The target was a DUF924 domain-containing protein from Pseudomonadota, possibly a single domain of it. Its site combined helices and loops, with hydrophobic side chains flanked by charged ones.

Target sequence: MKIAPRDIIDYWYSDRIRACWFSSTPELDREIYNQFAQIWRDASEGRLDGWCDTPEGCLALVILLDQFPRNMFRGKAKSFSTGTQAIAIVRLAIKRGFDKKIDAEQLSFLYLPFMHSENEADKLWVINIDHTTYKEGNY

Starting minibinder: MTLKELKKYLKILTNYNKLKVYKNKKKRKKGKKEAIKIYKKVKKAVIKGEESKKVAEKIYEAAFNFLVIAKKLDQ

Structure prediction before any mutation:
């Protein structure tokens, strides 16, 4: 069965899965491994680079490369192995204006690799939650 | 900061990430203030232990996810 960008997005944003985004369970980790480990390997080796031609494809690829390894390879260095690749895709999506074509509710996971980046400019480009210079009171 | 306190903060942020909550403008405004306070408090706290550090990472992700959504919905 060929997995498309929409399949990854519909899975990740389904009510059942989004309820688990901030919870860690072995069952979810195993489920993601069983369904997506092969397509993650394909992505990691560049075979899905054509997905970068569309906003939906970029979002799916970022989720696949940044989020799914954290579930599939929890506790291992491999969980971070495709992080730099995901960051490059985020930069590409922004350069092409794709982030402006993605719904507000989906943008956080497109941008999330920047939060993980060692590059300060990437972190500053995204909403910087740790802005200590931000003035109190007007939220 | 204790694991129990961290789990409490994560639960609060998880609630703000629910569709019915962040779609409500009043709850979204309250949530933005609370998410920023929680993020700053956890970021500055001394956190010991593997499990506590994992929960703290989830707190950062939950706060980030909500604040990006809230900012975009507000312009």
């Amino acid at each position: 069965m060929k997995i498309a960008p929409r399949d990854i997005i519909d899975y990740w944003y389904s009510d059942r899965i989004r309820a688990c985004w901030f919870s860690s369970t072995p069952e979810l980790d195993r489920e993601i491994y069983n369904q997506f480990a092969q397509i993650w390997r394909d992505a990691s080796e560049g075979r899905l680079d054509g997905w970068c031609d569309t906003p939906e494809g970029c979002l799916a690829l970022v989720i696949l490369l940044d989020q799914f390894p954290r579930n599939m390879f929890r506790g291992k260095a491999k969980s971070f192995s495709t992080g730099t690749q995901a960051i490059a895709i985020v930069r590409l999506a922004i350069k092409r204006g794709f982030d402006k074509k993605i719904d507000a509710e989906q943008l956080s996971f497109l941008y999330l690799p920047f939060m993980h980046s060692e590059n300060e400019a990437d972190k500053l480009w995204v909403i910087n939650i740790d802005h200590t210079t931000y003035k109190e009171g007007n939220y | 900061m204790t694991l129990k306190e961290l789990k409490k903060y994560l639960k609060i942020l998880t609630n703000y990430n629910k569709l019915k909550v962040y779609k409500n403008k009043k709850k979204r405004k309250k949530g933005k203030k609370e998410a920023i306070k929680i993020y700053k408090k956890v970021k500055k706290a001394v956190i010991k232990g593997e499990e506590s550090k994992k929960v703290a990472e989830k707190i950062y992700e939950a706060a980030f996810n909500f604040l990006v959504i809230a900012k975009k919905l507000d312009q």

All structures and outcomes here came from computation, with no affinity ever measured.

The binder initially laid its third helix against the target's loop residue F22 and a helical surface running from A104 to M115, while a binder loop reached target R18 and E105. Each mutant carried two binder mutations and was compared with the template, meaning the best design up to that point.

The first mutant combined N17→F and K72→W. N17 had touched target F22, and K72 target A104 and L107. The template was predicted to remain the better binder. The mutant could not be placed reliably, perhaps because the added rings crowded the interface.

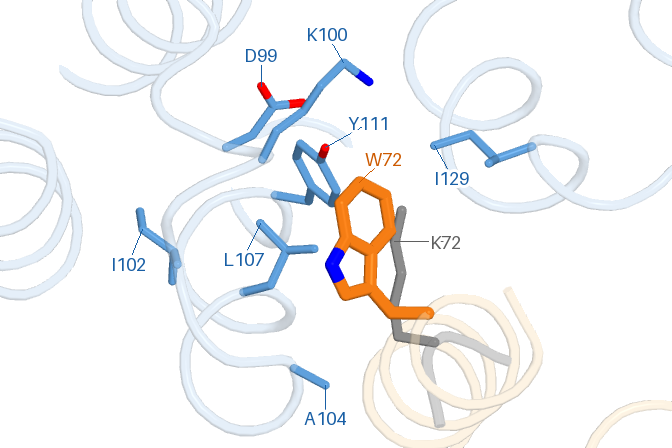
K72→W is shown near target A104, L107 and Y111, with the old side chain gray, the new one orange and target residues blue. Throughout, dashed lines are the polar contacts of just the one model drawn; the text goes by what most predictions agree on, which may be fewer bonds.

Y39→F and K43→Q changed two second-helix residues that lacked steady target contacts. The binder was predicted to bind about as well as before. Its pose shifted, with F39 meeting target M115 and I127, and Q43 grazing I127. New contacts evidently did not guarantee a gain, and neither mutation was kept.

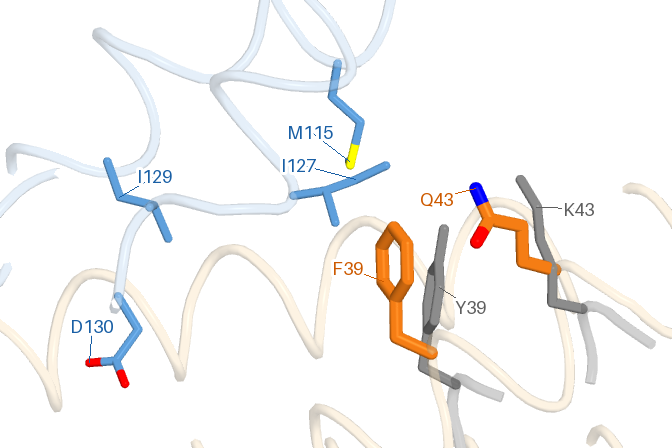
Y39→F and K43→Q are shown with target M115, I127, I129 and D130.

K72→L and L73→R altered the end of the third helix, where both residues had touched target A104 and K72 also L107. The predicted outcome was a loss of affinity. No dependable pose emerged, though a charged arginine may have suited the target's alanine less than leucine did.

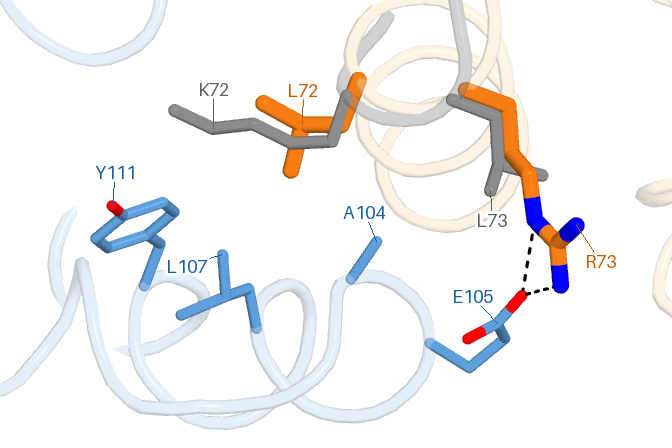
K72→L and L73→R appear beside target A104, E105 and L107.

T14→V replaced a residue that brushed target F22, and A63→P one without steady contact. With both applied, modelled binding was greatly reduced, and the pose became uncertain. Proline lacks the backbone hydrogen that helical bonding requires, so it probably disturbed the middle of the main binding helix.

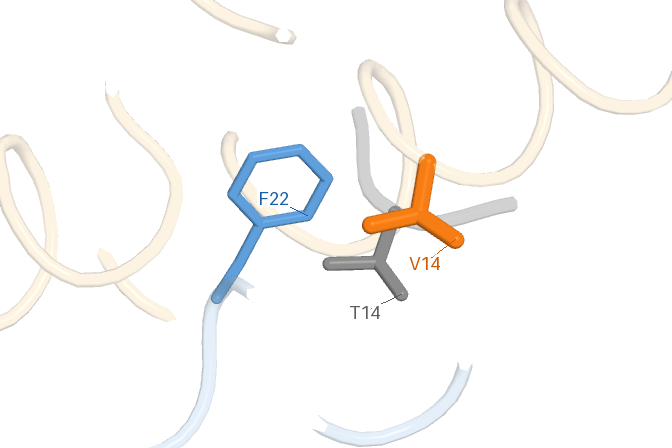
T14→V is overlaid on the template's pose near target F22.

Next came L10→I and L73→F, at leucines that had grazed target F22 and rested against target A104, respectively. The template was expected to bind better. I10 settled against F22 and binder E61 reached target L112, but F73 hardly met A104, and the binder loop lost target R18 and E105. Those losses, including a hydrogen bond and a salt bridge, plausibly outweighed the new packing.

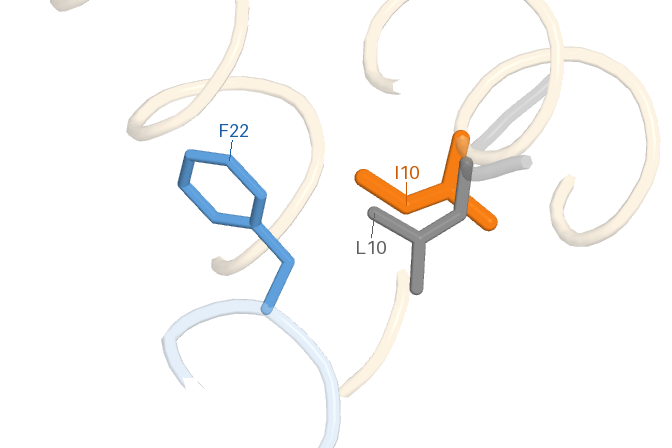
L10→I is shown beside target F22.

Y22→E replaced a loop tyrosine that hydrogen-bonded to target R18 and leaned on E105, while E57→M changed a residue skimming target M115 and H116. The pair made predicted binding worse. No reliable pose was found, but glutamate would have sacrificed the ring's packing and might have repelled E105.

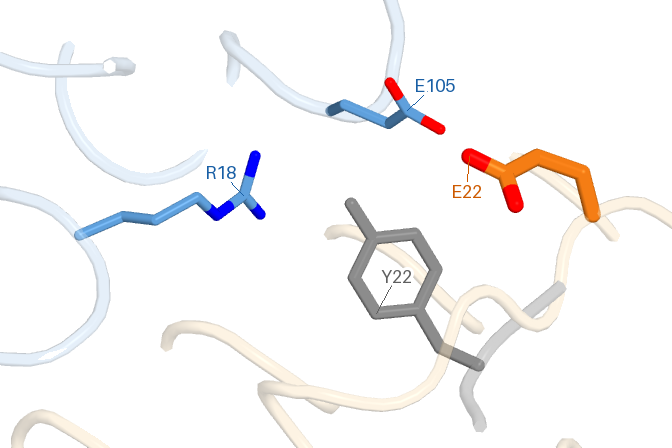
Y22→E is overlaid on the template's pose with target R18 and E105.

K40→Y changed a residue without steady contact, and A62→F an alanine lying against target F22. Affinity was predicted to fall, and the binder's placement was unclear. A phenyl ring may have been too large for the space a methyl group had occupied.

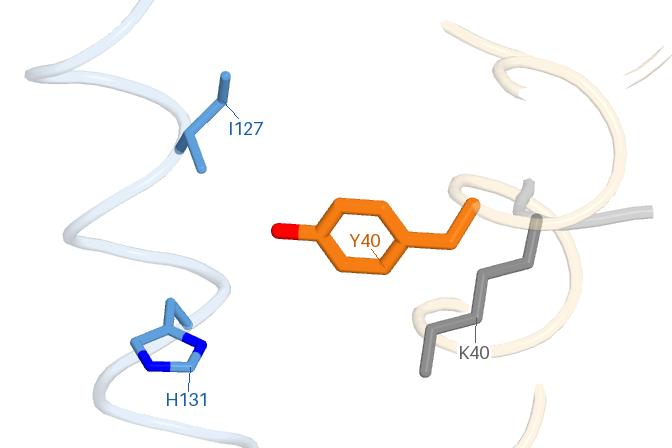
K40→Y appears near target I127 and H131.

E61→K and L73→P replaced residues touching target F22 and A104, respectively. With these applied, computed binding was reduced. In a shifted pose, K61 met target F22, F109 and L112 and hydrogen-bonded to Q67, but P73 held no contact. Binder K58 also left F22, and binder K20 approached the like-charged target R18, so the costs may have been spread across the interface.

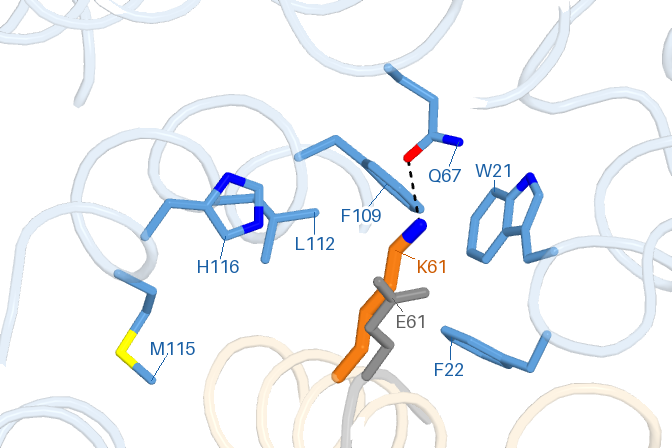
E61→K is shown among target F22, Q67, F109 and L112.

Y22→D removed the tyrosine touching target R18 and E105, and I36→W enlarged a residue with no steady partner. The template was predicted to be by far the better binder. The mutant had no trustworthy pose. An acid near E105 was again a suspect, although the tryptophan could have contributed.

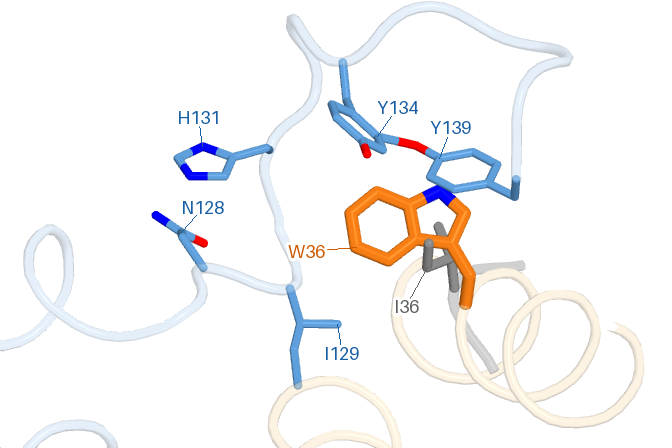
I36→W is overlaid on the template's pose near target I129, Y134 and Y139.

E61→T and A62→I changed neighbors that both lay against target F22. Together they made modelled binding far worse and left the pose unresolved. Both new side chains branch close to the backbone, which may have strained the helix or crowded F22.

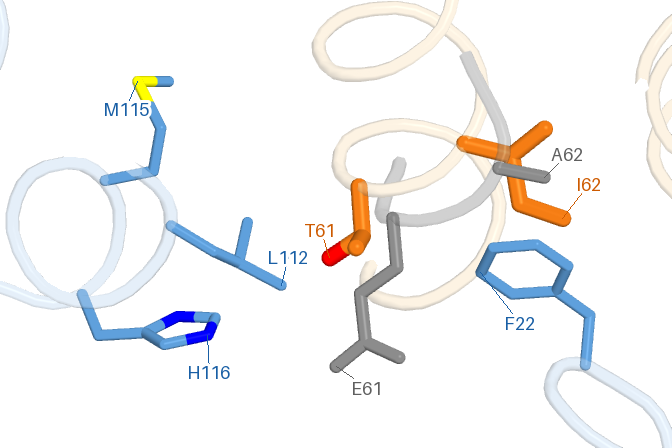
E61→T and A62→I appear with target F22, L112 and H116.

L67→Q replaced a leucine without steady target contact, and I69→Y an isoleucine resting on target E105. The prediction was a large loss of affinity, with no reliable placement. Glutamine might have weakened the binder's own packing, or tyrosine might have fitted poorly against the target.

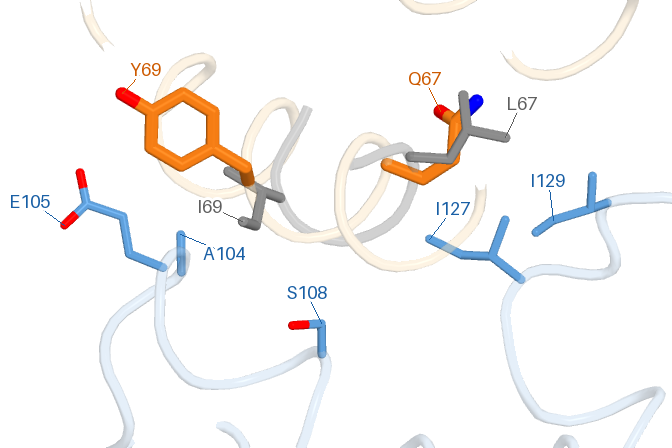
I69→Y and L67→Q are overlaid on the template's pose near target A104, E105 and S108.

A62→F returned alongside V68→Y. The alanine had touched target F22, and the valine target L107 and S108. With both rings installed, binding was expected to be greatly reduced. No convincing pose emerged, suggesting that this helix face had little room for bulk.

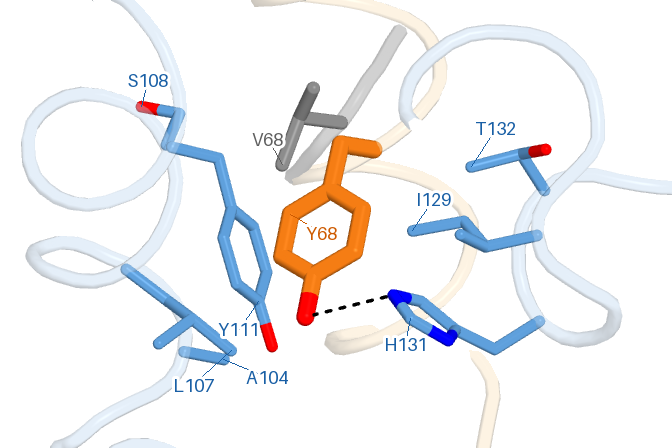
V68→Y is shown beside target L107, S108 and Y111.

A62→V, again beside target F22, came with F64→Y, whose original ring had contacted target S108, Y111, L112, M115 and V126. The template remained the better predicted binder. Both positions kept their partners, and Y64 added hydrogen bonds to the backbone of S108 and L112. However, the pose shifted and binder N17 and K58 lost F22, perhaps displaced by the extra bulk.

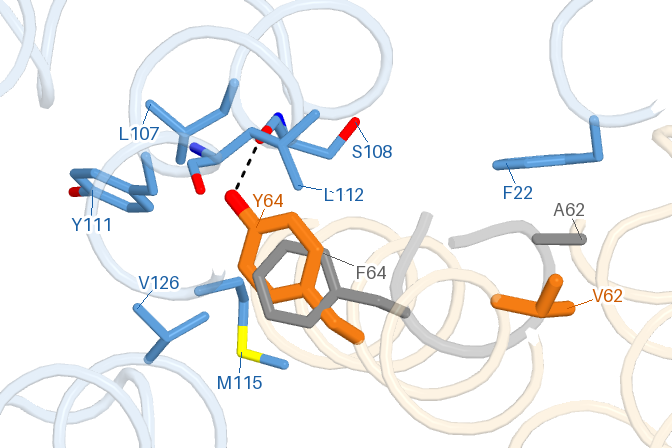
F64→Y and A62→V appear with target F22, S108, Y111 and L112.

K33→F and Y39→T changed second-helix residues with no steady target partners. They made computed binding worse. T39 found no partner, while F33 reached target Y139, binder I36 met target Y134, and binder E61 met target L112. Binder K58 lost target F22, but the contacts did not clearly explain the decline.

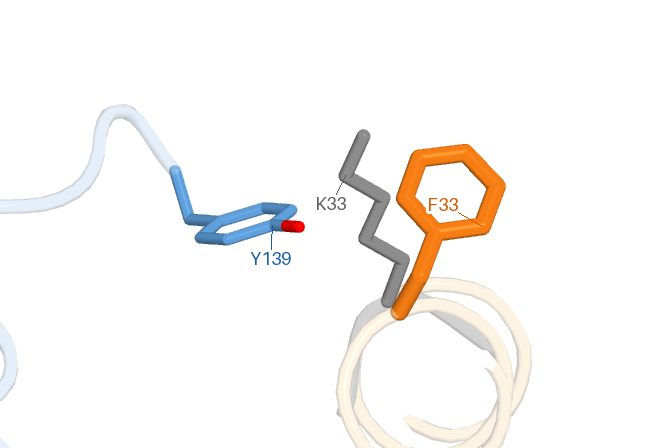
K33→F is shown near target Y139.

E34→I, in the second helix, and Q75→E, at the chain's end, also replaced residues without steady contacts. The predicted outcome was a gain of affinity, and this mutant became the template. Neither new residue engaged the target. Elsewhere, binder K18 met target A19 and binder E61 met target L112, although binder K20 neared the like-charged target R18. The benefit was presumably indirect and could not be assigned to either mutation.

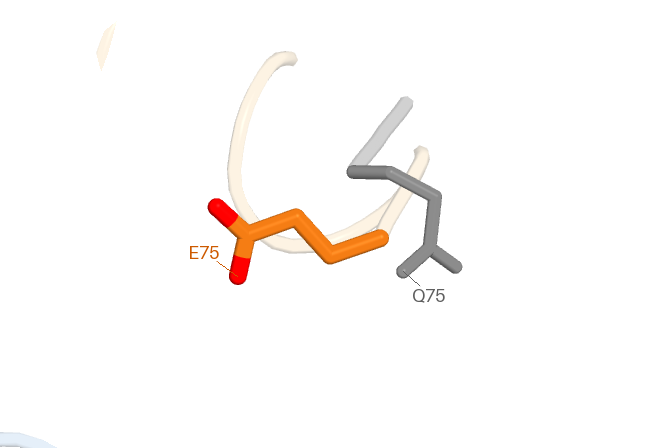
Q75→E is shown with no target residue close enough to draw.

In this template, K20 lay against target R18, and V68 against target L107, S108, Y111 and I129. With K20→W and V68→A applied, predicted binding was greatly reduced, and the pose was uncertain. Considered alongside the earlier tyrosine, alanine suggested that position 68 needed an intermediate size, though neither was tested alone.

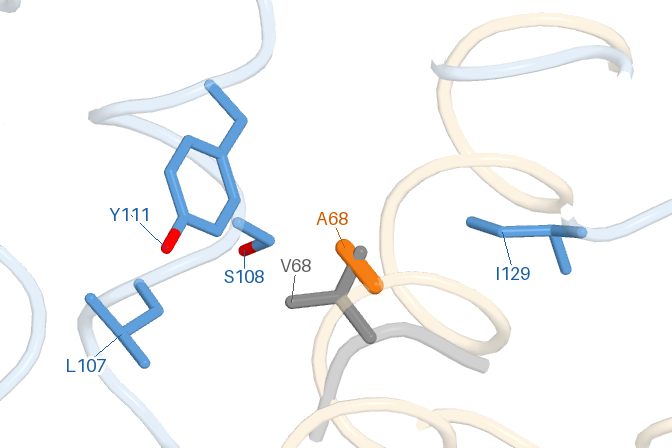
V68→A appears among target L107, S108, Y111 and I129.

E57→R changed a residue without steady contact, and N65→K one that touched target F22 and hydrogen-bonded to S108. The template was predicted to bind far better. K65 reached target F22, S108, F109 and L112, but the pose shifted. Despite some new contacts, binder K23 lost its salt bridge to target E105, and binder K18 and Y39 lost target A19 and D130, respectively. Placing a charge among hydrophobic residues was probably costly.

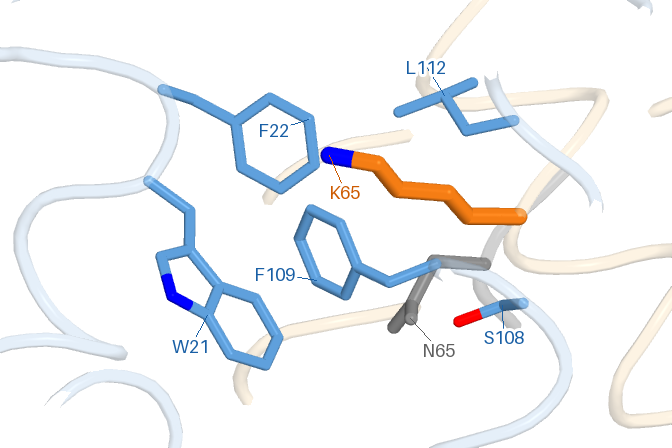
N65→K is shown with target W21, F22, S108, F109 and L112.

K27→L, at a position without steady contact, accompanied N65→V, which replaced the same asparagine beside target F22 and S108. The pair made modelled binding far better, and both joined the template. V65 nestled against target W21, F22, S108 and F109, with a backbone hydrogen bond to S108, and binder N17 also reached W21. A compact nonpolar side chain likely suited this aromatic patch better than asparagine or lysine. L27 stayed clear of the target but could have helped indirectly.

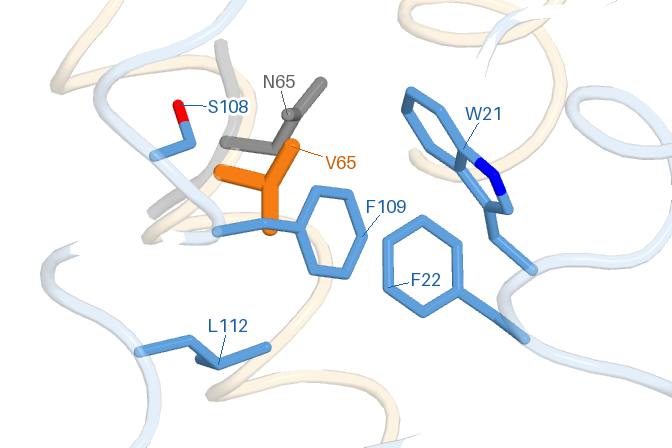
N65→V is shown with target W21, F22, S108, F109 and L112.

Y60→V replaced a residue grazing target M115, and E61→D shortened one that by now touched target F22 and L112 and hydrogen-bonded to H116. The mutant was predicted roughly to match the template, which was retained. V60 still grazed M115 and D61 kept the same contacts, suggesting that the ring was dispensable and either acid could serve.

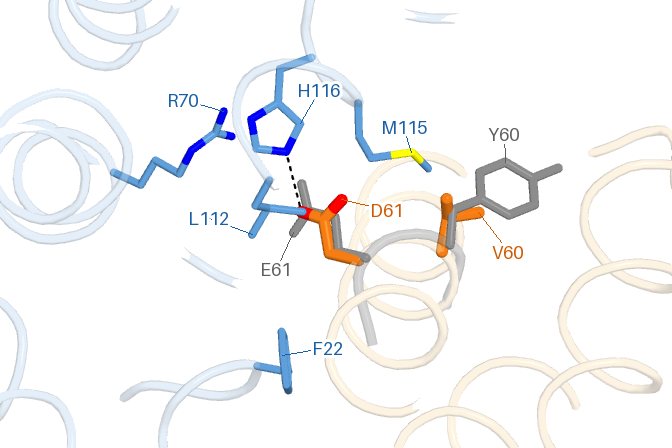
E61→D and Y60→V appear near target F22, L112, M115 and H116.

The best design overall carried K27→L, E34→I, N65→V and Q75→E. It had a confidently modelled interface and was predicted to bind far better than the start.

Final sequence: MTLKELKKYLKILTNYNKLKVYKNKKLRKKGKKIAIKIYKKVKKAVIKGEESKKVAEKIYEAAFVFLVIAKKLDE

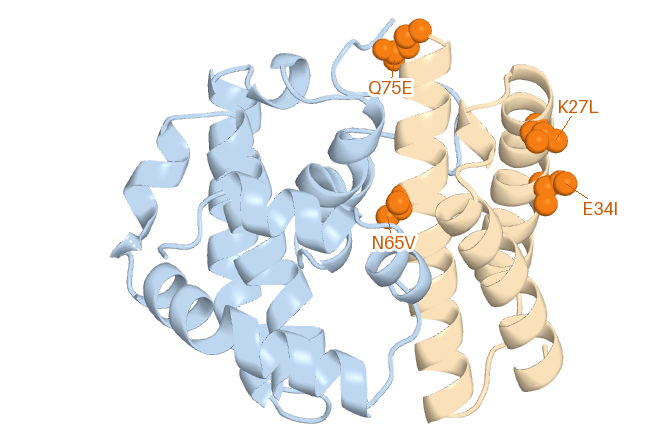
The whole final complex shows the target in pale blue and the binder in pale orange, with side chains that differ from the start as orange spheres.

The predictions favored a closely fitting, largely nonpolar third helix. Its center was a compact valine at binder position 65, against target W21, F22, S108 and F109. Around it sat a small alanine at 62 against target F22, phenylalanine at 64 against target Y111, L112 and M115, and valine at 68 against target L107, S108 and Y111. Either acid served at binder position 61 beside target H116. At the edges, the favored design kept binder I69, K72 and L73 near target A104, binder Y22 hydrogen-bonded to target R18, and binder K23 paired with target E105.

The predictions disfavored mutants with larger residues at binder position 62, lysine at 65, much larger or smaller residues at 68, acids at 22, or proline in the third helix. Because mutations always came in pairs, each of these single-position preferences remained an inference.